# Editing a minibinder against a bacterial reverse transcriptase-like protein

Target sequence: MTQLLIHTDGASRGNPGQAAYSFLVRKAGSIIKEDAGKLGIMTNNQAEYTALVHALEFALNTHPDADVIIHSDSELMVKQVQGEYKVKSEELKPLCFEARELISKMKGSVRLVHVRREQNKDADQLCNDALDDLR

Starting binder: MNLDDRLRFAREDIEEMAAEGLISEGEYEELFAMLEEAERTRDFDAVAELWEKIMRLYRRARQ

All structures and binding effects described here are computed predictions, not measurements.

## Candidate 1: E16I and Y58R

Predicted affinity after E16I and Y58R stands below that of the starting binder, which remains the reference. Originally, E16 in binder helix 1 forms a salt bridge with target K93, while Y58 in helix 3 lies against target K93, P94 and F97. The candidate cannot be placed reliably, but removing an acid and adding a cation near a lysine plausibly both hurt.

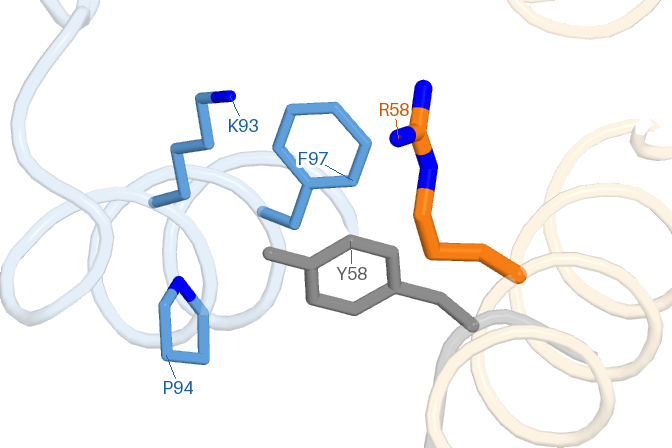
Y58R beside target K93, P94 and F97, with the old side chain gray, the new one orange and target residues blue. Dashes in these pictures mark polar contacts in a single prediction; the text goes by what most predictions agree on, which may be fewer bonds.

## Candidate 2: I54Q

Mutant I54Q shows diminished predicted binding. In helix 3, I54 only grazes target F97, and the glutamine variant yields no trustworthy complex. A polar amide may suit this aromatic neighbor, or the binder's own packing, poorly.

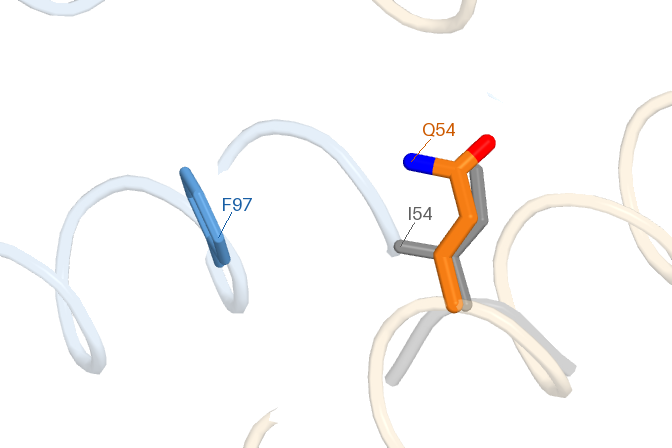
I54Q beside target F97.

## Candidate 3: R6Y and F44Y

Grafting R6Y and F44Y onto the reference loosens its modelled grip. R6, in helix 1, hydrogen-bonds to the target backbone at I103, M106 and G108, a network that tyrosine's lone hydroxyl is unlikely to reproduce. F44, in helix 3, rests on target K107. The new arrangement is uncertain, and neither edit can be singled out.

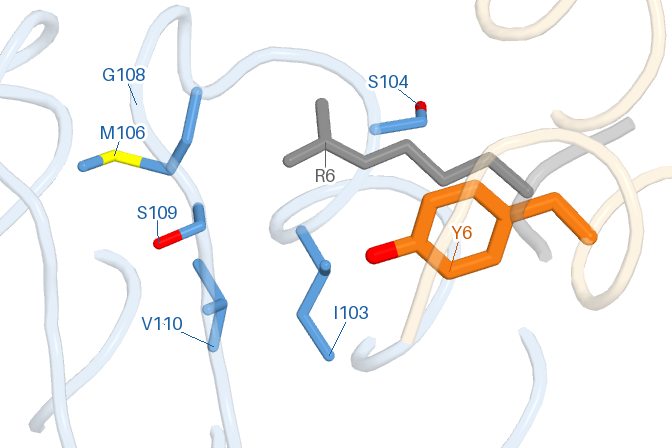
R6Y near target I103, M106 and G108.

## Candidate 4: F44H and I54M

For the F44H/I54M variant, predicted binding improves greatly, and it becomes the reference. Where phenylalanine met only target K107, H44 lies along K105, M106 and K107 and hydrogen-bonds to the backbone of S104 and M106. Its polar ring appears well matched to the end of this target helix. Flexible M54 settles onto target F97, joined by binder M17 and W51. Either edit may contribute.

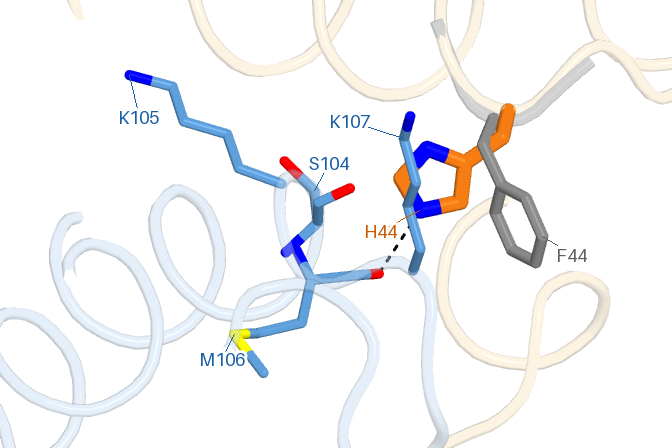
F44H beside target S104, K105, M106 and K107.

## Candidate 5: E20I

E20I: a worse binder by prediction. The helix 1 glutamate loses its salt bridge with target K93, and isoleucine finds no lasting partner. Binder H44 also gives up its hold on target S104 and K105. This isolated edit suggests that the charge pair matters.

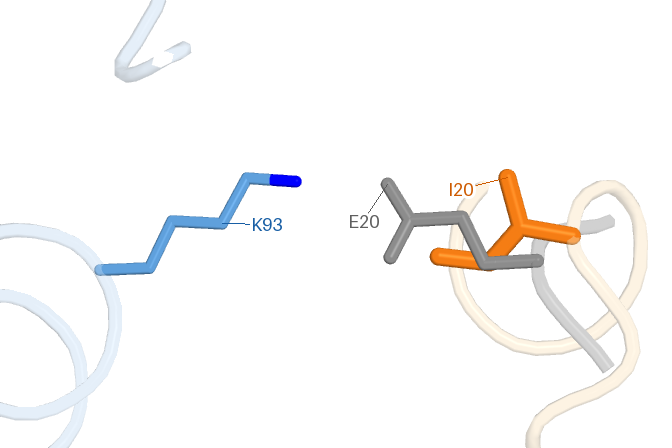
E20I near target K93.

## Candidate 6: M1L and A48V

Computed affinity after M1L and A48V stands above that of the reference, and both edits are kept. In the N-terminal loop, L1 retains methionine's contacts with target Q82 and I103 and its backbone hydrogen bond to V110. In helix 3, V48 replaces alanine against target K105, which gains a salt bridge from binder E52. Better enclosure of that lysine may explain the gain.

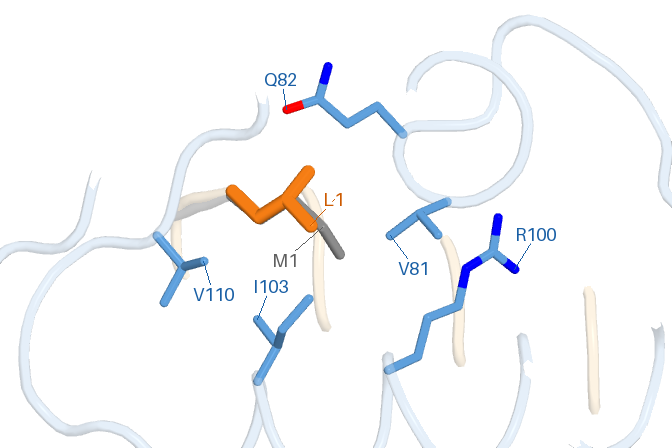
M1L beside target Q82, I103 and V110.

## Candidate 7: R6Y and V48M

Mutant R6Y/V48M has sharply diminished predicted binding, and no dependable binding geometry emerges. Tyrosine again replaces the arginine, whose backbone hydrogen bonds now include target S104, while methionine replaces the compact valine on target K105. Both R6Y candidates fare poorly, implicating the arginine's loss without isolating it.

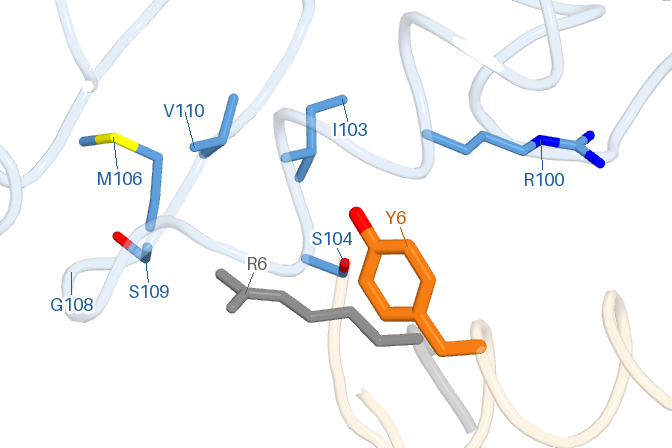
R6Y near target I103, S104, M106 and G108.

## Candidate 8: L1V and M55E

Grafting L1V and M55E onto the reference weakens its predicted grip. V1 keeps leucine's partners. In helix 3, M55 spans target F97, E98 and E101, whereas E55 loses E98. A carboxylate beside target glutamates seems the likelier liability.

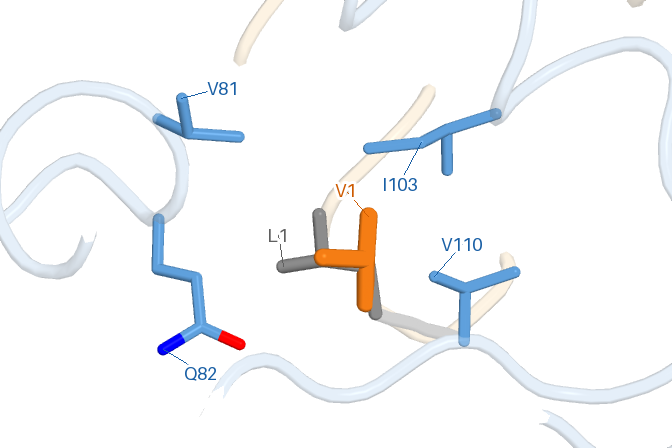
L1V beside target Q82, I103 and V110.

## Candidate 9: E16R and M54L

For the E16R/M54L variant, modelled binding deteriorates markedly. R16 trades the salt bridge with target K93 for a glancing contact with F97. L54 still meets F97, but binder M17 no longer does, and binder E20 also loses K93. The charge reversal may disturb this stretch of helix 1.

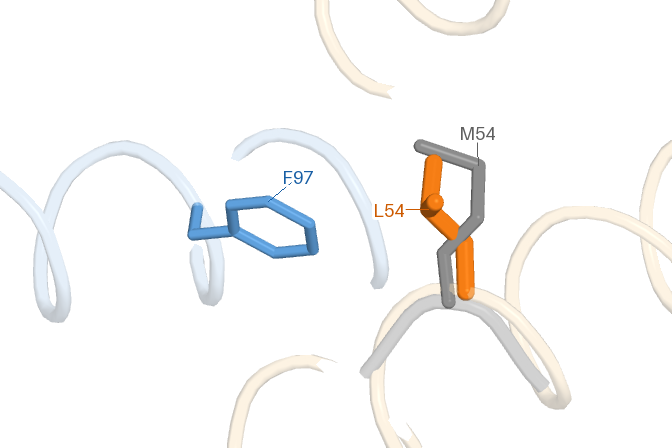
M54L beside target F97.

## Candidate 10: F9R and Y58L

F9R with Y58L: a much worse binder in the prediction. F9, in helix 1, covers target Q82, G83 and R100. Arginine keeps only G83 and brings positive charge close to R100, probably causing repulsion. L58 retains target F97 but loses P94, and binder W51 and M54 slip off F97.

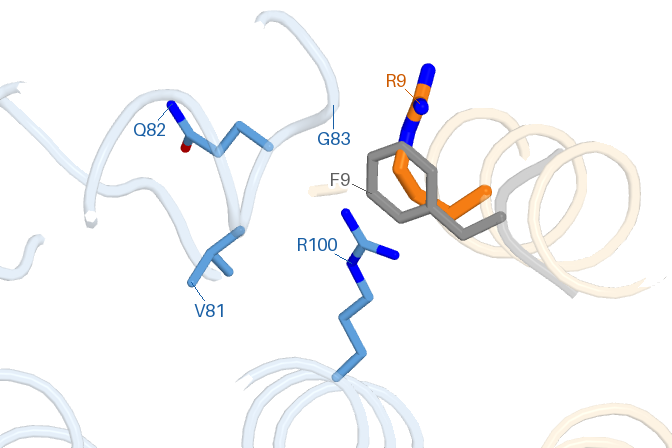
F9R near target Q82, G83 and R100.

## Candidate 11: F9V

Predicted affinity after F9V stands about level with that of the reference, so the edit is not kept. Valine touches target R100 but no longer Q82 or G83, and binder W51 and M54 leave F97. Despite these losses, an aromatic ring appears dispensable at position 9.

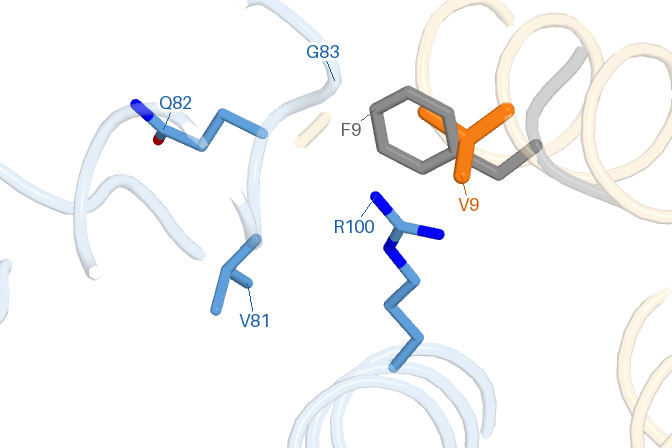
F9V near target Q82, G83 and R100.

## Candidate 12: H44I and M55L

Mutant H44I/M55L shows greatly diminished binding in the model. Isoleucine cannot make histidine's hydrogen bonds to the target backbone and contacts only K107. L55 keeps target F97 and E101 but loses E98, and binder E52 comes near the like-charged E101. The missing hydrogen bonds are a plausible cause, though the edits are not separated.

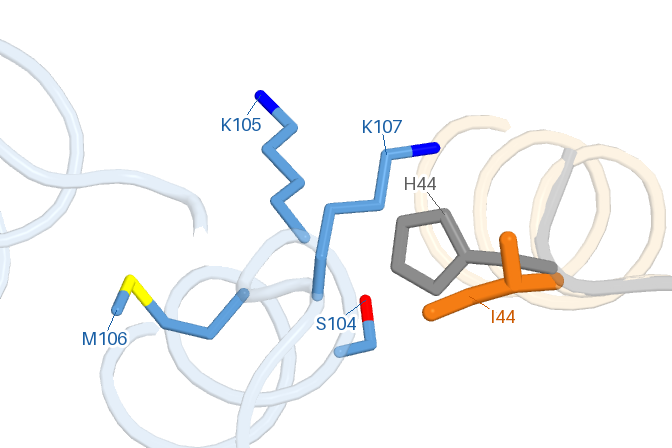
H44I near target S104, K105, M106 and K107.

## Candidate 13: D13K and Y58L

Grafting D13K and Y58L onto the reference greatly loosens its computed grip. In helix 1, K13 stays on target F97 but forfeits aspartate's salt bridge with R100. L58 again misses target P94. Salt bridges from binder E20 to target K93 and binder R62 to target E90 also vanish, suggesting a wider disturbance.

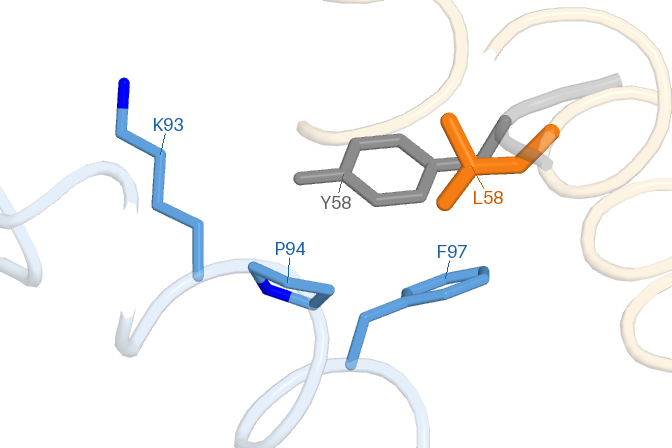
Y58L near target K93, P94 and F97.

## Candidate 14: L1F and H44L

For the L1F/H44L variant, predicted binding deteriorates steeply. F1 adds target V81 to leucine's contacts, although binder R6 stops resting against target I103. Like isoleucine before it, L44 touches only target K107 and lacks the hydrogen bonds, strengthening the case for histidine.

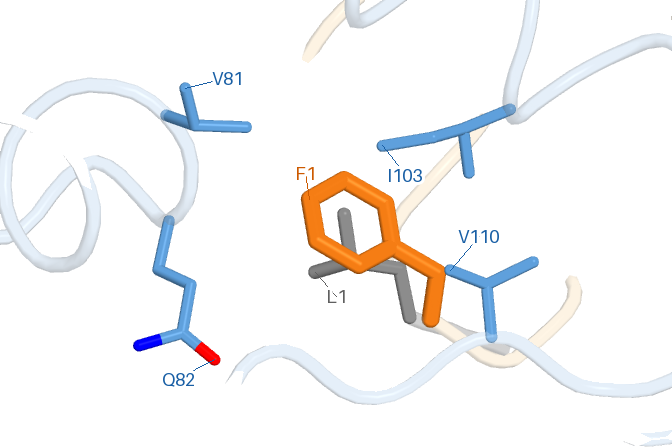
L1F beside target V81, Q82, I103 and V110.

## Candidate 15: E16R and R59A

E16R with R59A: a far worse predicted binder. R16 turns the attraction to target K93 into a meeting of positive charges. In helix 3, R59 only brushes target E101 in the reference, and alanine makes no stable contact. Repulsion at K93 is the more evident explanation.

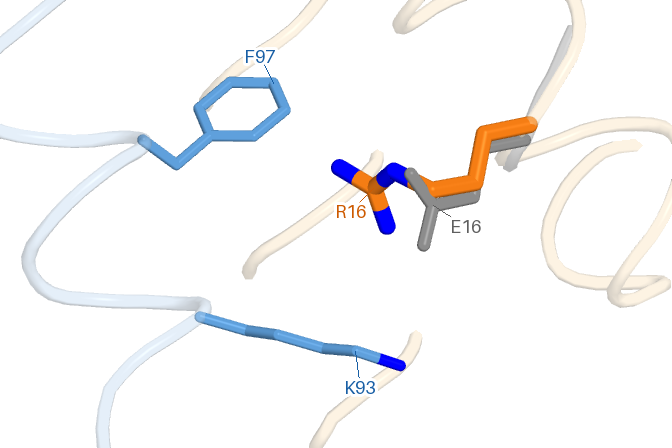
E16R near target K93 and F97.

## Candidate 16: D13V

Modelled affinity after D13V stands above that of the reference, and valine is carried forward. It keeps the contact with target F97 but gives up the salt bridge to R100. Binder E16 lies closer against target K93, while binder M17, W51 and M54 lose F97. These contacts do not readily explain the gain. Valine may simply be less costly than aspartate to bury beside an aromatic ring.

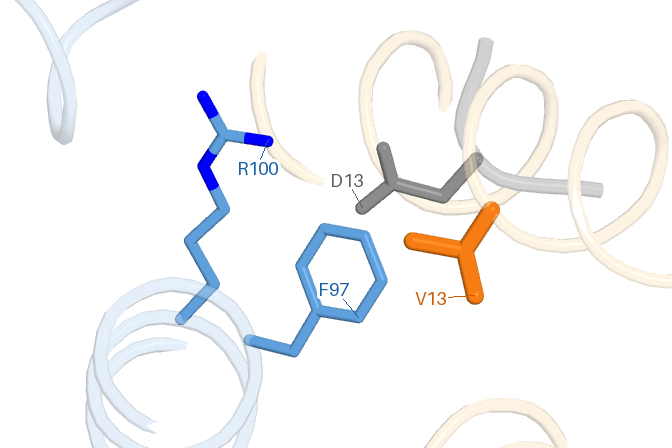
D13V beside target F97 and R100.

## Candidate 17: F9I and Y58F

Mutant F9I/Y58F shows enhanced predicted binding and becomes the reference. I9 preserves phenylalanine's contacts with target Q82, G83 and R100. F58 keeps a ring on target P94 and F97 and, without the hydroxyl, also meets K93. Binder M17 and W51 return to F97, although E16 loses its salt bridge with K93. Closer nonpolar packing may be responsible, with the credit undivided between the edits.

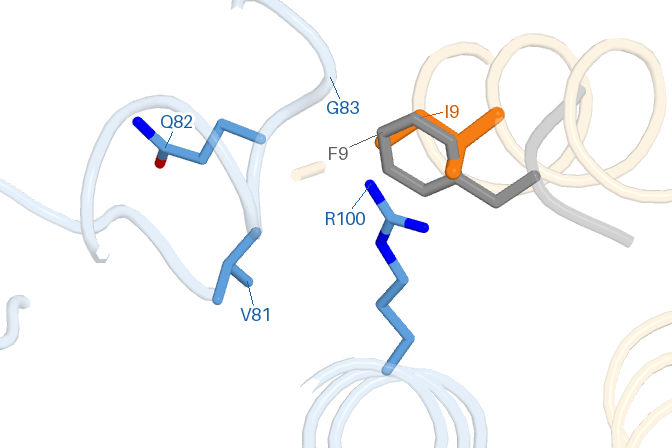
F9I beside target Q82, G83 and R100.

## What the target wants from a binder

Candidate 17 is the best design overall, with a confidently modelled interface and predicted binding far better than at the start. It carries M1L, F9I, D13V, F44H, A48V, I54M and Y58F.

Final binder: LNLDDRLRIAREVIEEMAAEGLISEGEYEELFAMLEEAERTRDHDAVVELWEKMMRLFRRARQ

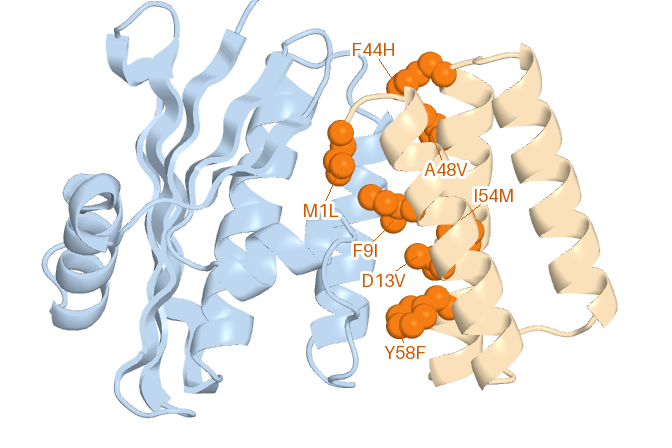
The final complex, with the target pale blue, the binder pale orange and side chains that differ from the start as orange spheres.

The predictions favor a hydrophobic cluster around target F97, built from binder V13, M17, W51, M54, M55 and F58, with an aromatic ring at position 58 also covering target P94. Nonpolar side chains suit binder positions 1 and 9 near target Q82, and valine suits position 48 against target K105.

Where the target helix ends, across I103 to G108, they favor side chains that hydrogen-bond to its backbone, namely binder R6 and H44. Complementary charges flank the cluster: binder E20 pairs with target K93, E52 with K105, and R62 with E90. Salt bridges are not all equal, since the design improves without those of binder D13 and E16.

The predictions disfavor glutamine at binder position 54 and isoleucine at 20. On the weaker evidence of paired edits, they also argue against positive charge at 9, 13 or 16, glutamate at 55, tyrosine at 6, isoleucine or leucine at 44, and leucine or arginine at 58.